Designing a minibinder for the sheet edges of a UTRA domain

An exposed β-strand offers backbone hydrogen bonds to almost any strand that lines up with it, so a selective binder must also suit the side chains nearby. On this target, a UTRA domain-containing protein from Halalkalibacter kiskunsagensis, those mix oily and aromatic groups with hydroxyls and positive charges.

The target sequence is: MVIKSSEKTLNVVYATTYEANLFQCDIGTPLYSIETTAFDQTQQPIHRSRSLFLANKVTFTLKSEKK

The starting 81-residue binder is: SNSITLEEVEAIEDEAPNLIKALLAGPDGKLRRVRAKVLYVSDDLIMYQEIEYTVPAPKVDRFIAKIVDPNGGTYIIEIEQ

Computed backbone of the complex, before any changes:
């Protein structure tokens, strides 16, 4: 299996009871959600995932270069 | 600092499928749809993943594995079939 590309979508979701216990946070605490689909060289999906983490732990850095 | 970058999170996230593949490595595995739950814990991050992965694997019972990341975190991986 060889991963050739992936699609990732970042969203904010809010902790349910399960996530609140898991992350030791309050219900309704904002979490980042990354949903990933990975594809092989024939564009066939080989794995799909949903990842959750506390929103206050991750910094987004974007670099933009002027054309 | 108490934060990490999204690039660092993606690296941690993308390693989980590799670990699942390694845990399931064996001769003559048929291509199977494997489900896994992964908890990653480090000083900087707690991340929970639900993964569905189509990979050559034997038929296995449910099990849990712990794998220490070289960078000091721990993956706790529960394989479900």
């Amino acid at each position: 299996m060889v991963i050739k590309s992936s699609e990732k979508t970042l969203n904010v979701v809010y902790a349910t009871t399960y996530e609140a216990n898991l992350f030791q946070c309050d219900i309704g605490t904002p979490l980042y959600s990354i949903e990933t689909t990975a594809f092989d060289q024939t564009q066939q999906p080989i794995h799909r995932s949903r990842s959750l983490f506390l929103a206050n732990k991750v910094t987004f850095t974007l670099k933009s270069e002027k054309k | 600092s108490n934060s990490i970058t999204l690039e660092e999170v993606e690296a941690i996230e993308d390693e989980a499928p590799n670990l699942i593949k390694a845990l399931l490595a064996g001769p003559d595995g048929k291509l199977r749809r494997v489900r896994a739950k992964v908890l990653y814990v480090s000083d900087d991050l707690i991340m929970y993943q639900e993964i569905e992965y189509t990979v050559p694997a034997p038929k296995v019972d449910r099990f849990i594995a712990k794998i220490v990341d070289p960078n000091g975190g721990t993956y706790i991986i529960e394989i479900e079939q």

All structures and binding outcomes here are computed predictions, not measurements.

In the starting model, binder strands 1 and 3 pair with target strands, while helix 1 lies against the target's sheet. Each design edits the reference, meaning the best binder so far. Residues belong to the binder unless marked as the target's.

Q: Suppose Ile4→Thr/Glu13→Asp/Pro17→Asn/Glu52→Gln were present. Would this be a poorer binder?

A: Yes, it is predicted to be far poorer. In the reference, Glu13 on helix 1 forms a salt bridge with target Lys8 and a hydrogen bond with target Ser51, while Pro17 rests against target His47. The shorter Asp may not reach, but the design has no reliable placement in which to check.

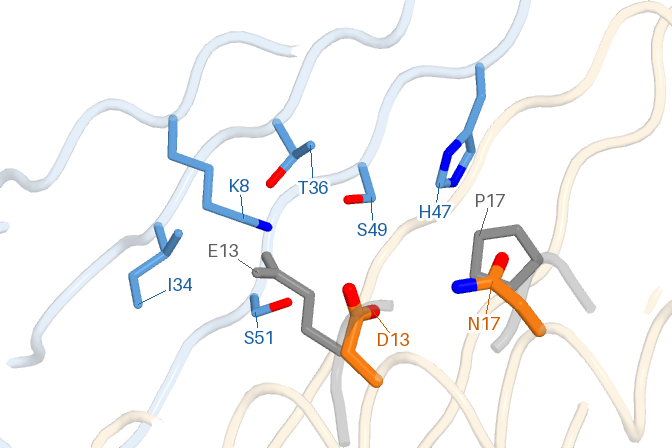
Glu13→Asp/Pro17→Asn near target Lys8, His47 and Ser51, with old side chains gray, new ones orange and target residues blue. Here and below, any dashes link polar atoms that lie close in one sampled model; the description keeps to bonds found in a majority of the models.

Q: What would you expect Glu10→Ile/Pro17→Val/Tyr53→Met to do to binding strength?

A: Probably nothing, according to the model. Ile10 still lies against target Lys8, Val17 grazes target His47, and Met53 on strand 3 keeps target His47 while losing target Met1. The salt bridge from Asp14 to target Lys8 also goes, which suggests it is dispensable. The reference stays.

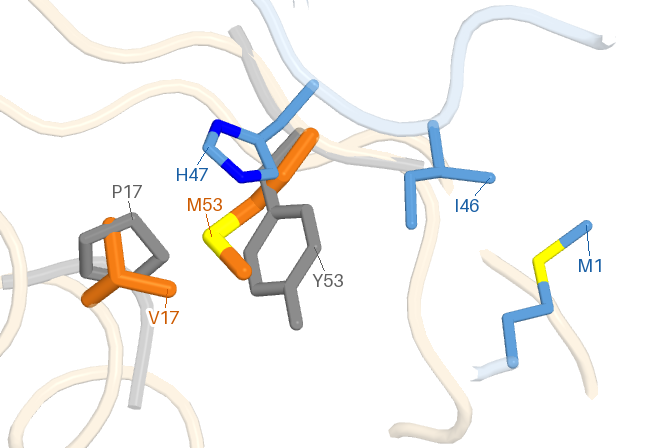
Tyr53→Met/Pro17→Val beside target Met1, Ile46 and His47.

Q: With Ser3→Asp/Lys21→Met/Leu39→Phe, would the binder hold on more firmly?

A: No, it is predicted to hold less firmly. Positions 3 and 21 only brush the target before and after, and Phe39 on strand 2 meets target Leu22 as Leu did. These contacts do not explain the decline.

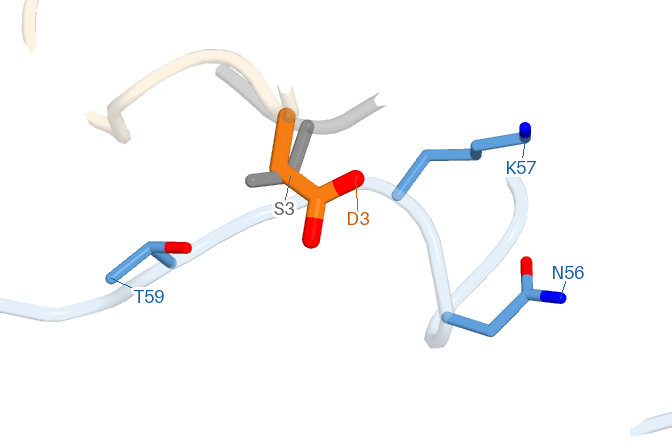
Ser3→Asp beside target Asn56, Lys57 and Thr59.

Q: Is Glu13→Asp/Tyr48→Asn/Glu50→Tyr expected to enhance or reduce affinity?

A: It is expected to reduce it greatly. On strand 3, Tyr48 covers target Tyr18, Leu22 and Phe23, and Glu50 pairs with target Arg50. Small, polar Asn seems a poor cover for that patch, and Tyr50 has no charge to offer. With no dependable pose, these remain inferences.

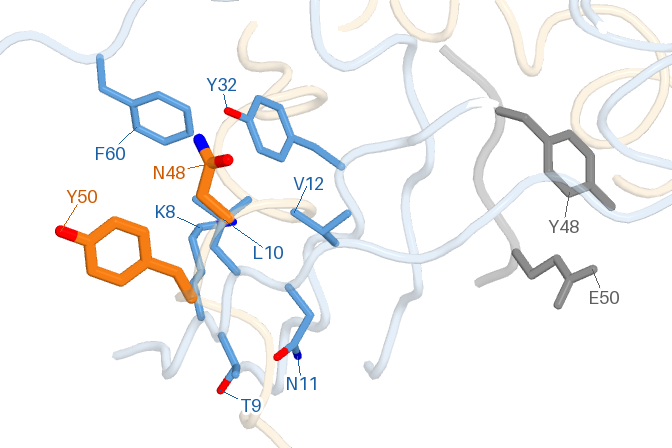
Tyr48→Asn/Glu50→Tyr laid onto the reference pose, with target Lys8, Leu10, Tyr32 and Phe60 among the residues drawn.

Q: Suppose the binder carried Ile4→Thr/Leu45→Phe/Met47→Lys/Tyr53→Leu. Would it bind more poorly?

A: Yes, far more poorly in the prediction, which finds no convincing arrangement. The reference's Met47 on strand 3 lies against target Ser51 and Phe53. Burying a charged Lys there could be costly, though any of the four edits may contribute.

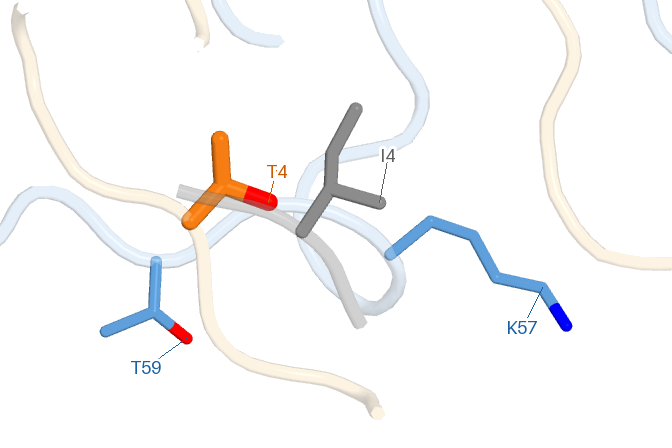
Ile4→Thr beside target Lys57 and Thr59.

Q: What effect on binding, if any, would you expect from Thr5→Ile/Leu45→Met/Ile46→Val/Thr54→Lys?

A: A large weakening is predicted. Leu45 and Ile46, at the entry to strand 3, contact target Phe53 and Phe23 respectively, and the backbone of Thr54 pairs with target Ile46. Altering both ends of this strand may unsettle it, but the new contacts are too uncertain to read.

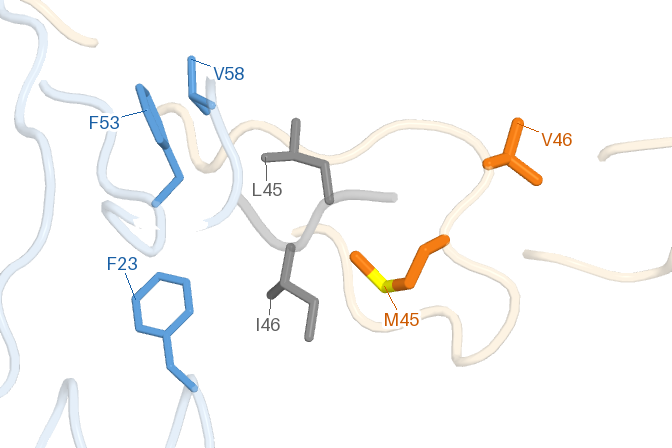
Ile46→Val/Leu45→Met laid onto the reference pose, near target Phe23, Phe53 and Val58.

Q: Given Glu10→Ile/Pro17→Val/Tyr53→Met/Ile67→Val, would the binder grip more firmly?

A: No, its predicted grip is about as before, and the reference stays. Ile10 again meets target Lys8, while Val17 and Met53 both touch target His47. The only addition to the earlier trio, Ile67→Val on strand 4, has no lasting target contact and appears neutral.

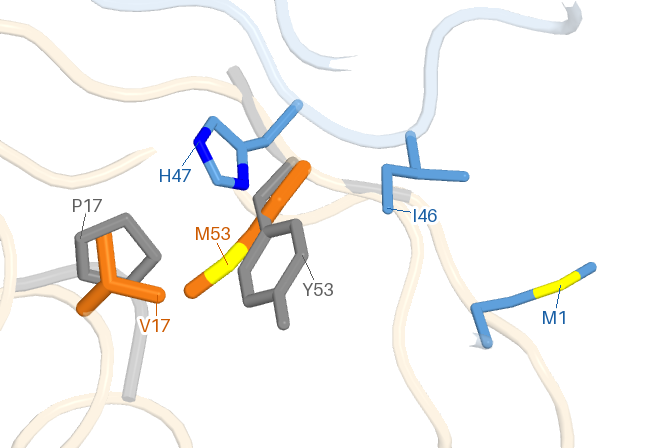
Tyr53→Met/Pro17→Val with target Met1, Ile46 and His47.

Q: Should Ile4→Arg/Glu50→Arg/Glu52→Gln be affinity-enhancing or affinity-reducing?

A: It is expected to be strongly reducing. Glu50 and Glu52 pair through their backbones with target Arg50 and Arg48. Removing both acids and adding positive charge plausibly causes repulsion, although no trustworthy pose emerges to confirm it.

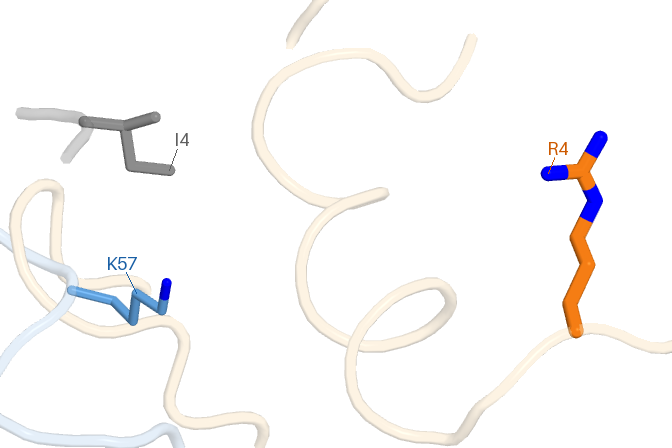
Ile4→Arg laid onto the reference pose, beside target Lys57.

Q: Suppose Val9→Tyr/Tyr48→Val were present. Would binding suffer?

A: Yes, weaker binding is predicted. Val48 keeps the backbone bond to target Leu52 and contact with target Leu22 and Phe23, but no longer reaches target Tyr18. On helix 1, Tyr9 trades target Val58 for target Ile34 and Ser51, and Glu13 loses its bond to that serine. Either reduced aromatic cover or crowding could be responsible.

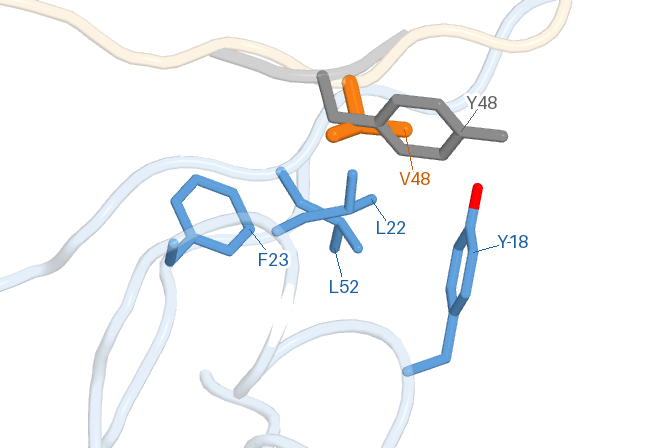
Tyr48→Val among target Tyr18, Leu22, Phe23 and Leu52.

Q: How would you expect Pro17→Val/Leu45→Phe/Lys59→Asp to affect binding?

A: The prediction is that it weakens. Phe45 keeps the loop's contact with target Phe53, and position 59 stays off the interface. Val17 loses target His47, however, and Leu6 loses its backbone bond to target Thr59, suggesting a looser fit along helix 1.

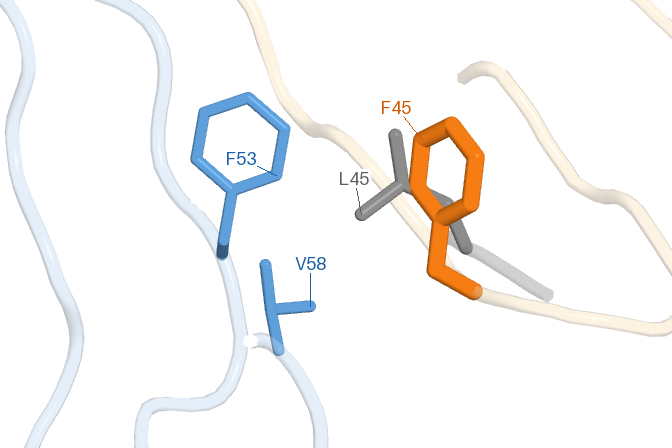
Leu45→Phe beside target Phe53 and Val58.

Q: With Glu13→Asp/Glu52→Leu, would the binder hold the target more tightly?

A: No, the modelled hold is far weaker, with no credible pose. The edits shorten the acid that reaches target Lys8 and Ser51 and remove the one beside target Arg48. All three designs containing Asp13 fare very badly, which casts suspicion on it without isolating it.

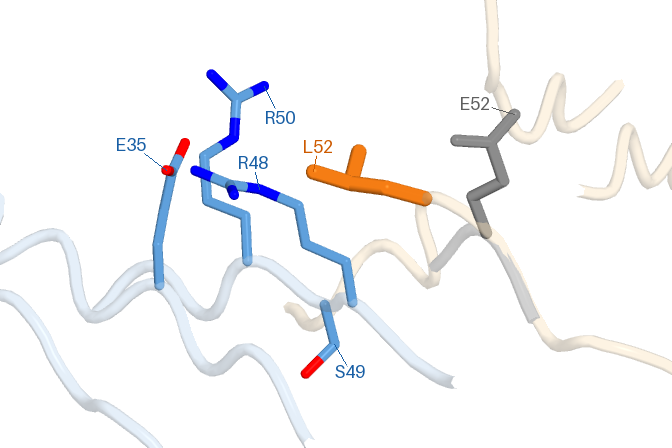
Glu52→Leu near target Glu35, Arg48, Ser49 and Arg50.

Q: Is Ile4→Leu/Glu52→Asp expected to raise or lower affinity?

A: It is expected to do neither, so the reference stays. Leu4 on strand 1 retains the backbone bonds to target Lys57 and Thr59, as Asp52 does to target Arg48. Both edits preserve side-chain character, which may be why the pairing survives.

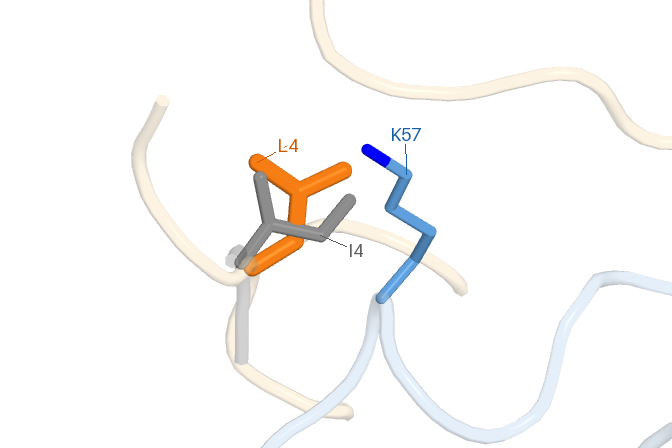
Ile4→Leu beside target Lys57.

Q: Suppose Ile46→Leu/Glu52→Asp were present. Would this be a poorer binder?

A: No, it is predicted to be a better one, and it becomes the reference. Leu46 still meets target Phe23, Asp52 still pairs with target Arg48, and Tyr48 gains a hydrogen bond to target Tyr18. Leucine's different branching may let the strand settle against this patch. Asp52 brings no gain alongside Leu4, which points toward Leu46, but neither is tested alone.

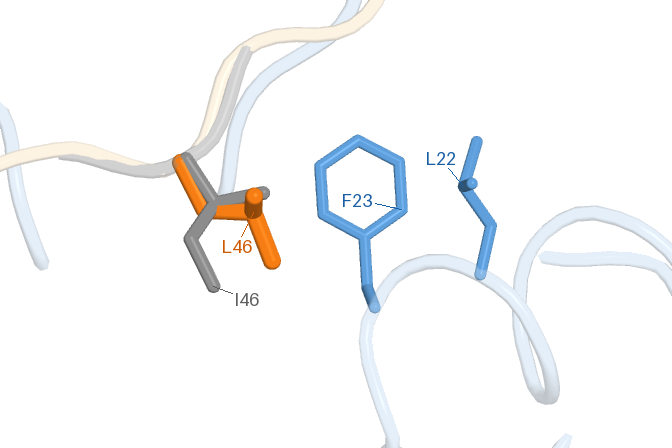
Ile46→Leu beside target Leu22 and Phe23.

Q: What would you expect Pro17→Val/Asp52→Glu to do to binding strength?

A: Probably weaken it, the model says. Val17 lets go of target His47, while Glu52 keeps the backbone pairing with target Arg48. Strand 1 also shifts, with Asn2 taking over the bond from Ile4 to target Lys57. Either edit could matter, so Asp52 may have value after all.

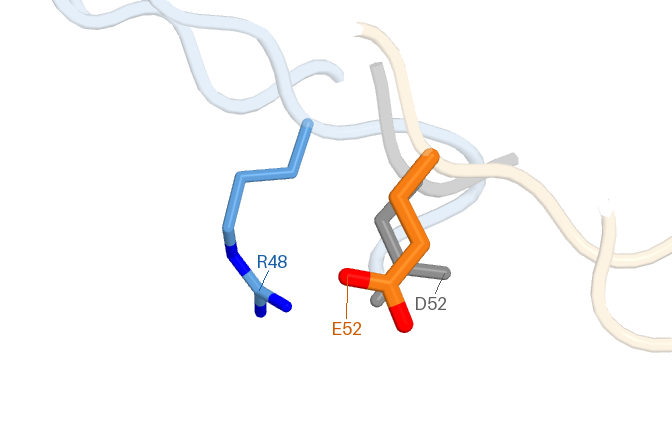
Asp52→Glu beside target Arg48.

Q: Given Ile4→Tyr/Glu10→Asp/Glu15→Ile, would the binder hold on more firmly?

A: Yes, a firmer hold is predicted, and these edits join the reference. Strand 1 changes register: Tyr4 pairs with target Thr59 and Thr61, where Ile4 paired with target Lys57 and Thr59. Asn2 and Ser3 gain hydrogen bonds, although Leu6 loses several contacts. Asp10 adds a salt bridge to target Lys8, and Ile15 stays clear of the target. The new pairing and salt bridge may share the credit.

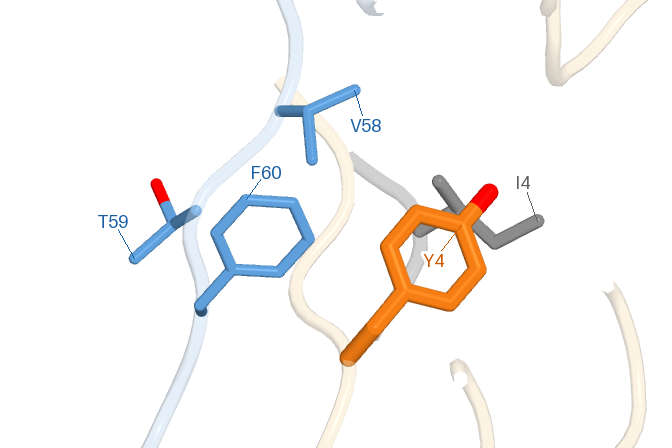
Ile4→Tyr near target Val58, Thr59 and Phe60, with the old binder laid onto the new pose.

Q: Is Pro17→Val/Tyr53→Met/Phe63→Arg/Ile64→Lys expected to enhance or reduce affinity?

A: It is expected to enhance it, and all four edits are carried forward. Val17 and Met53 both rest on target His47, though Met lacks the tyrosine's contacts with target Met1 and Ile46. Glu13 leaves target Lys8, Thr36 and Ser51 to hydrogen-bond with target His47 and Ser49. Positions 63 and 64 on strand 4 make no regular target contact. Since Val17 and Met53 also appear in neutral designs, the source of the gain is unclear.

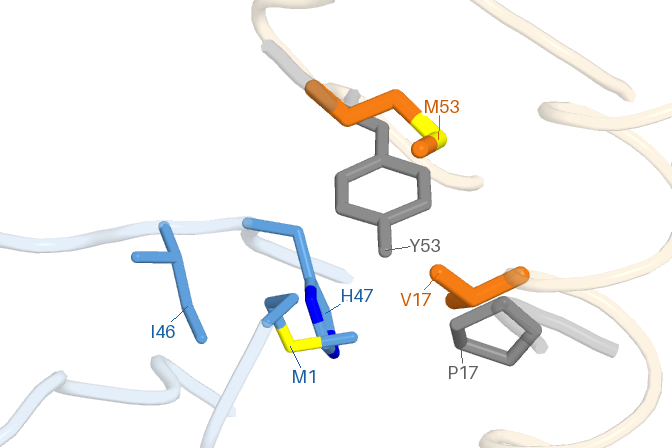
Tyr53→Met/Pro17→Val near target Met1, Ile46 and His47.

Q: Suppose the binder carried Tyr4→Asn/Glu13→Tyr/Lys37→Ile. Would it bind more poorly?

A: Yes, the predicted loss is large. Asn4 returns to the earlier register opposite target Lys57 and Thr59, and Asn2 loses its backbone bonds. Tyr13 leans on target Thr36 and Ser49 without the glutamate's hydrogen bonds, while position 37 loses a faint touch on target Tyr18. The lost polar bonds are a plausible cause.

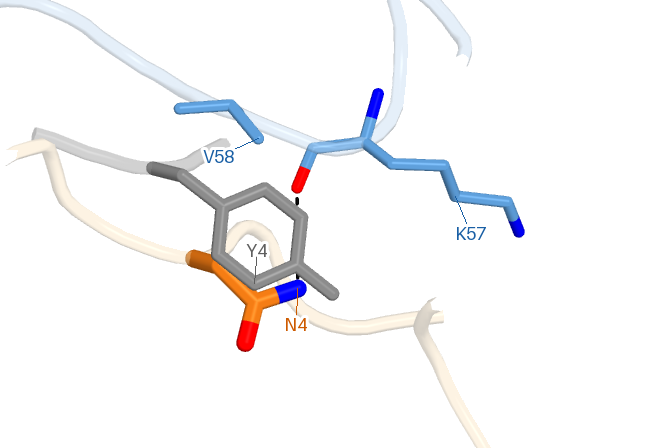
Tyr4→Asn near target Lys57 and Val58, with the old binder laid onto the new pose.

Q: What, if anything, would you expect Asp10→Tyr/Leu46→Tyr to do to binding?

A: It is predicted to weaken it greatly. Tyr10 touches target Lys8 but cannot replace the salt bridge. Tyr46 keeps target Phe23 and adds target Leu54 and Lys57, while Ser3 loses its bond to target Thr61 and Glu13 its bond to target His47. The extra contact apparently fails to repay these losses.

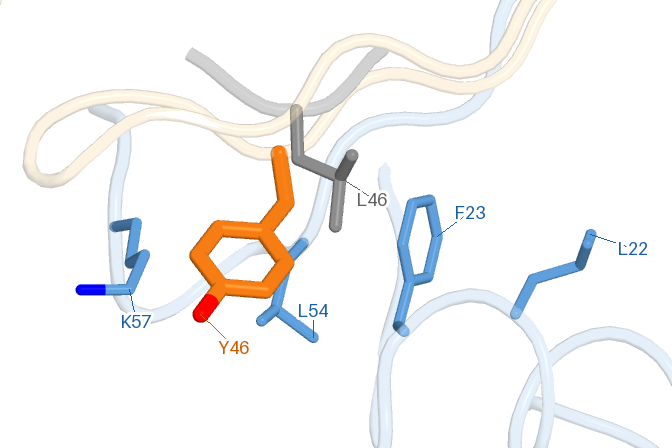
Leu46→Tyr among target Leu22, Phe23, Leu54 and Lys57.

The best design overall carries Ile4→Tyr/Glu10→Asp/Glu15→Ile/Pro17→Val/Ile46→Leu/Glu52→Asp/Tyr53→Met/Phe63→Arg/Ile64→Lys and is predicted to bind far better than the start.

Its sequence is: SNSYTLEEVDAIEDIAVNLIKALLAGPDGKLRRVRAKVLYVSDDLLMYQEIDMTVPAPKVDRRKAKIVDPNGGTYIIEIEQ

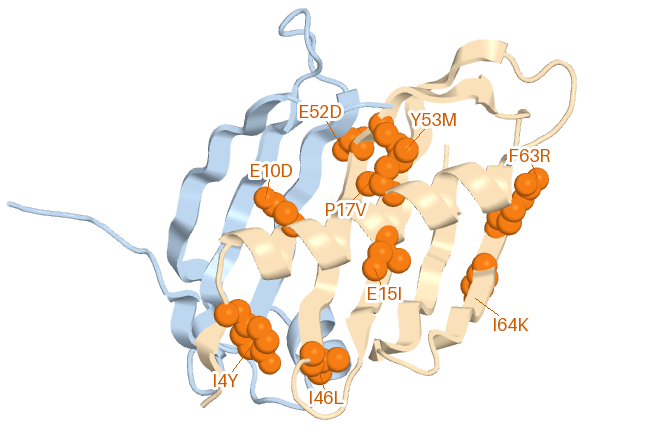
The final complex, with the target pale blue, the binder pale orange and side chains that differ from the start as orange spheres.

The predictions favor a binder that pairs with two target strands. Asn2 and Tyr4 run along target Lys57, Thr59 and Thr61, while Tyr48, Glu50 and Asp52 run along target Leu52, Arg50 and Arg48. Around this backbone they favor an aromatic at 48 and Leu at 46 for the patch around target Phe23, moderate hydrophobes at 9, 45 and 47 for target Phe53, and nonpolar residues at 17 and 53 for target His47. Acids suit the polar sites: Asp10 for target Lys8, the longer Glu13 for target His47 and Ser49, and positions 50 and 52 beside the target arginines.

Because the edits come in groups, the cautions are inferences. The predictions disfavor designs that shorten Glu13, shrink Tyr48, put positive charge at 47 or 50, remove the acid at 52, or place Tyr at 9, 10, 13 or 46.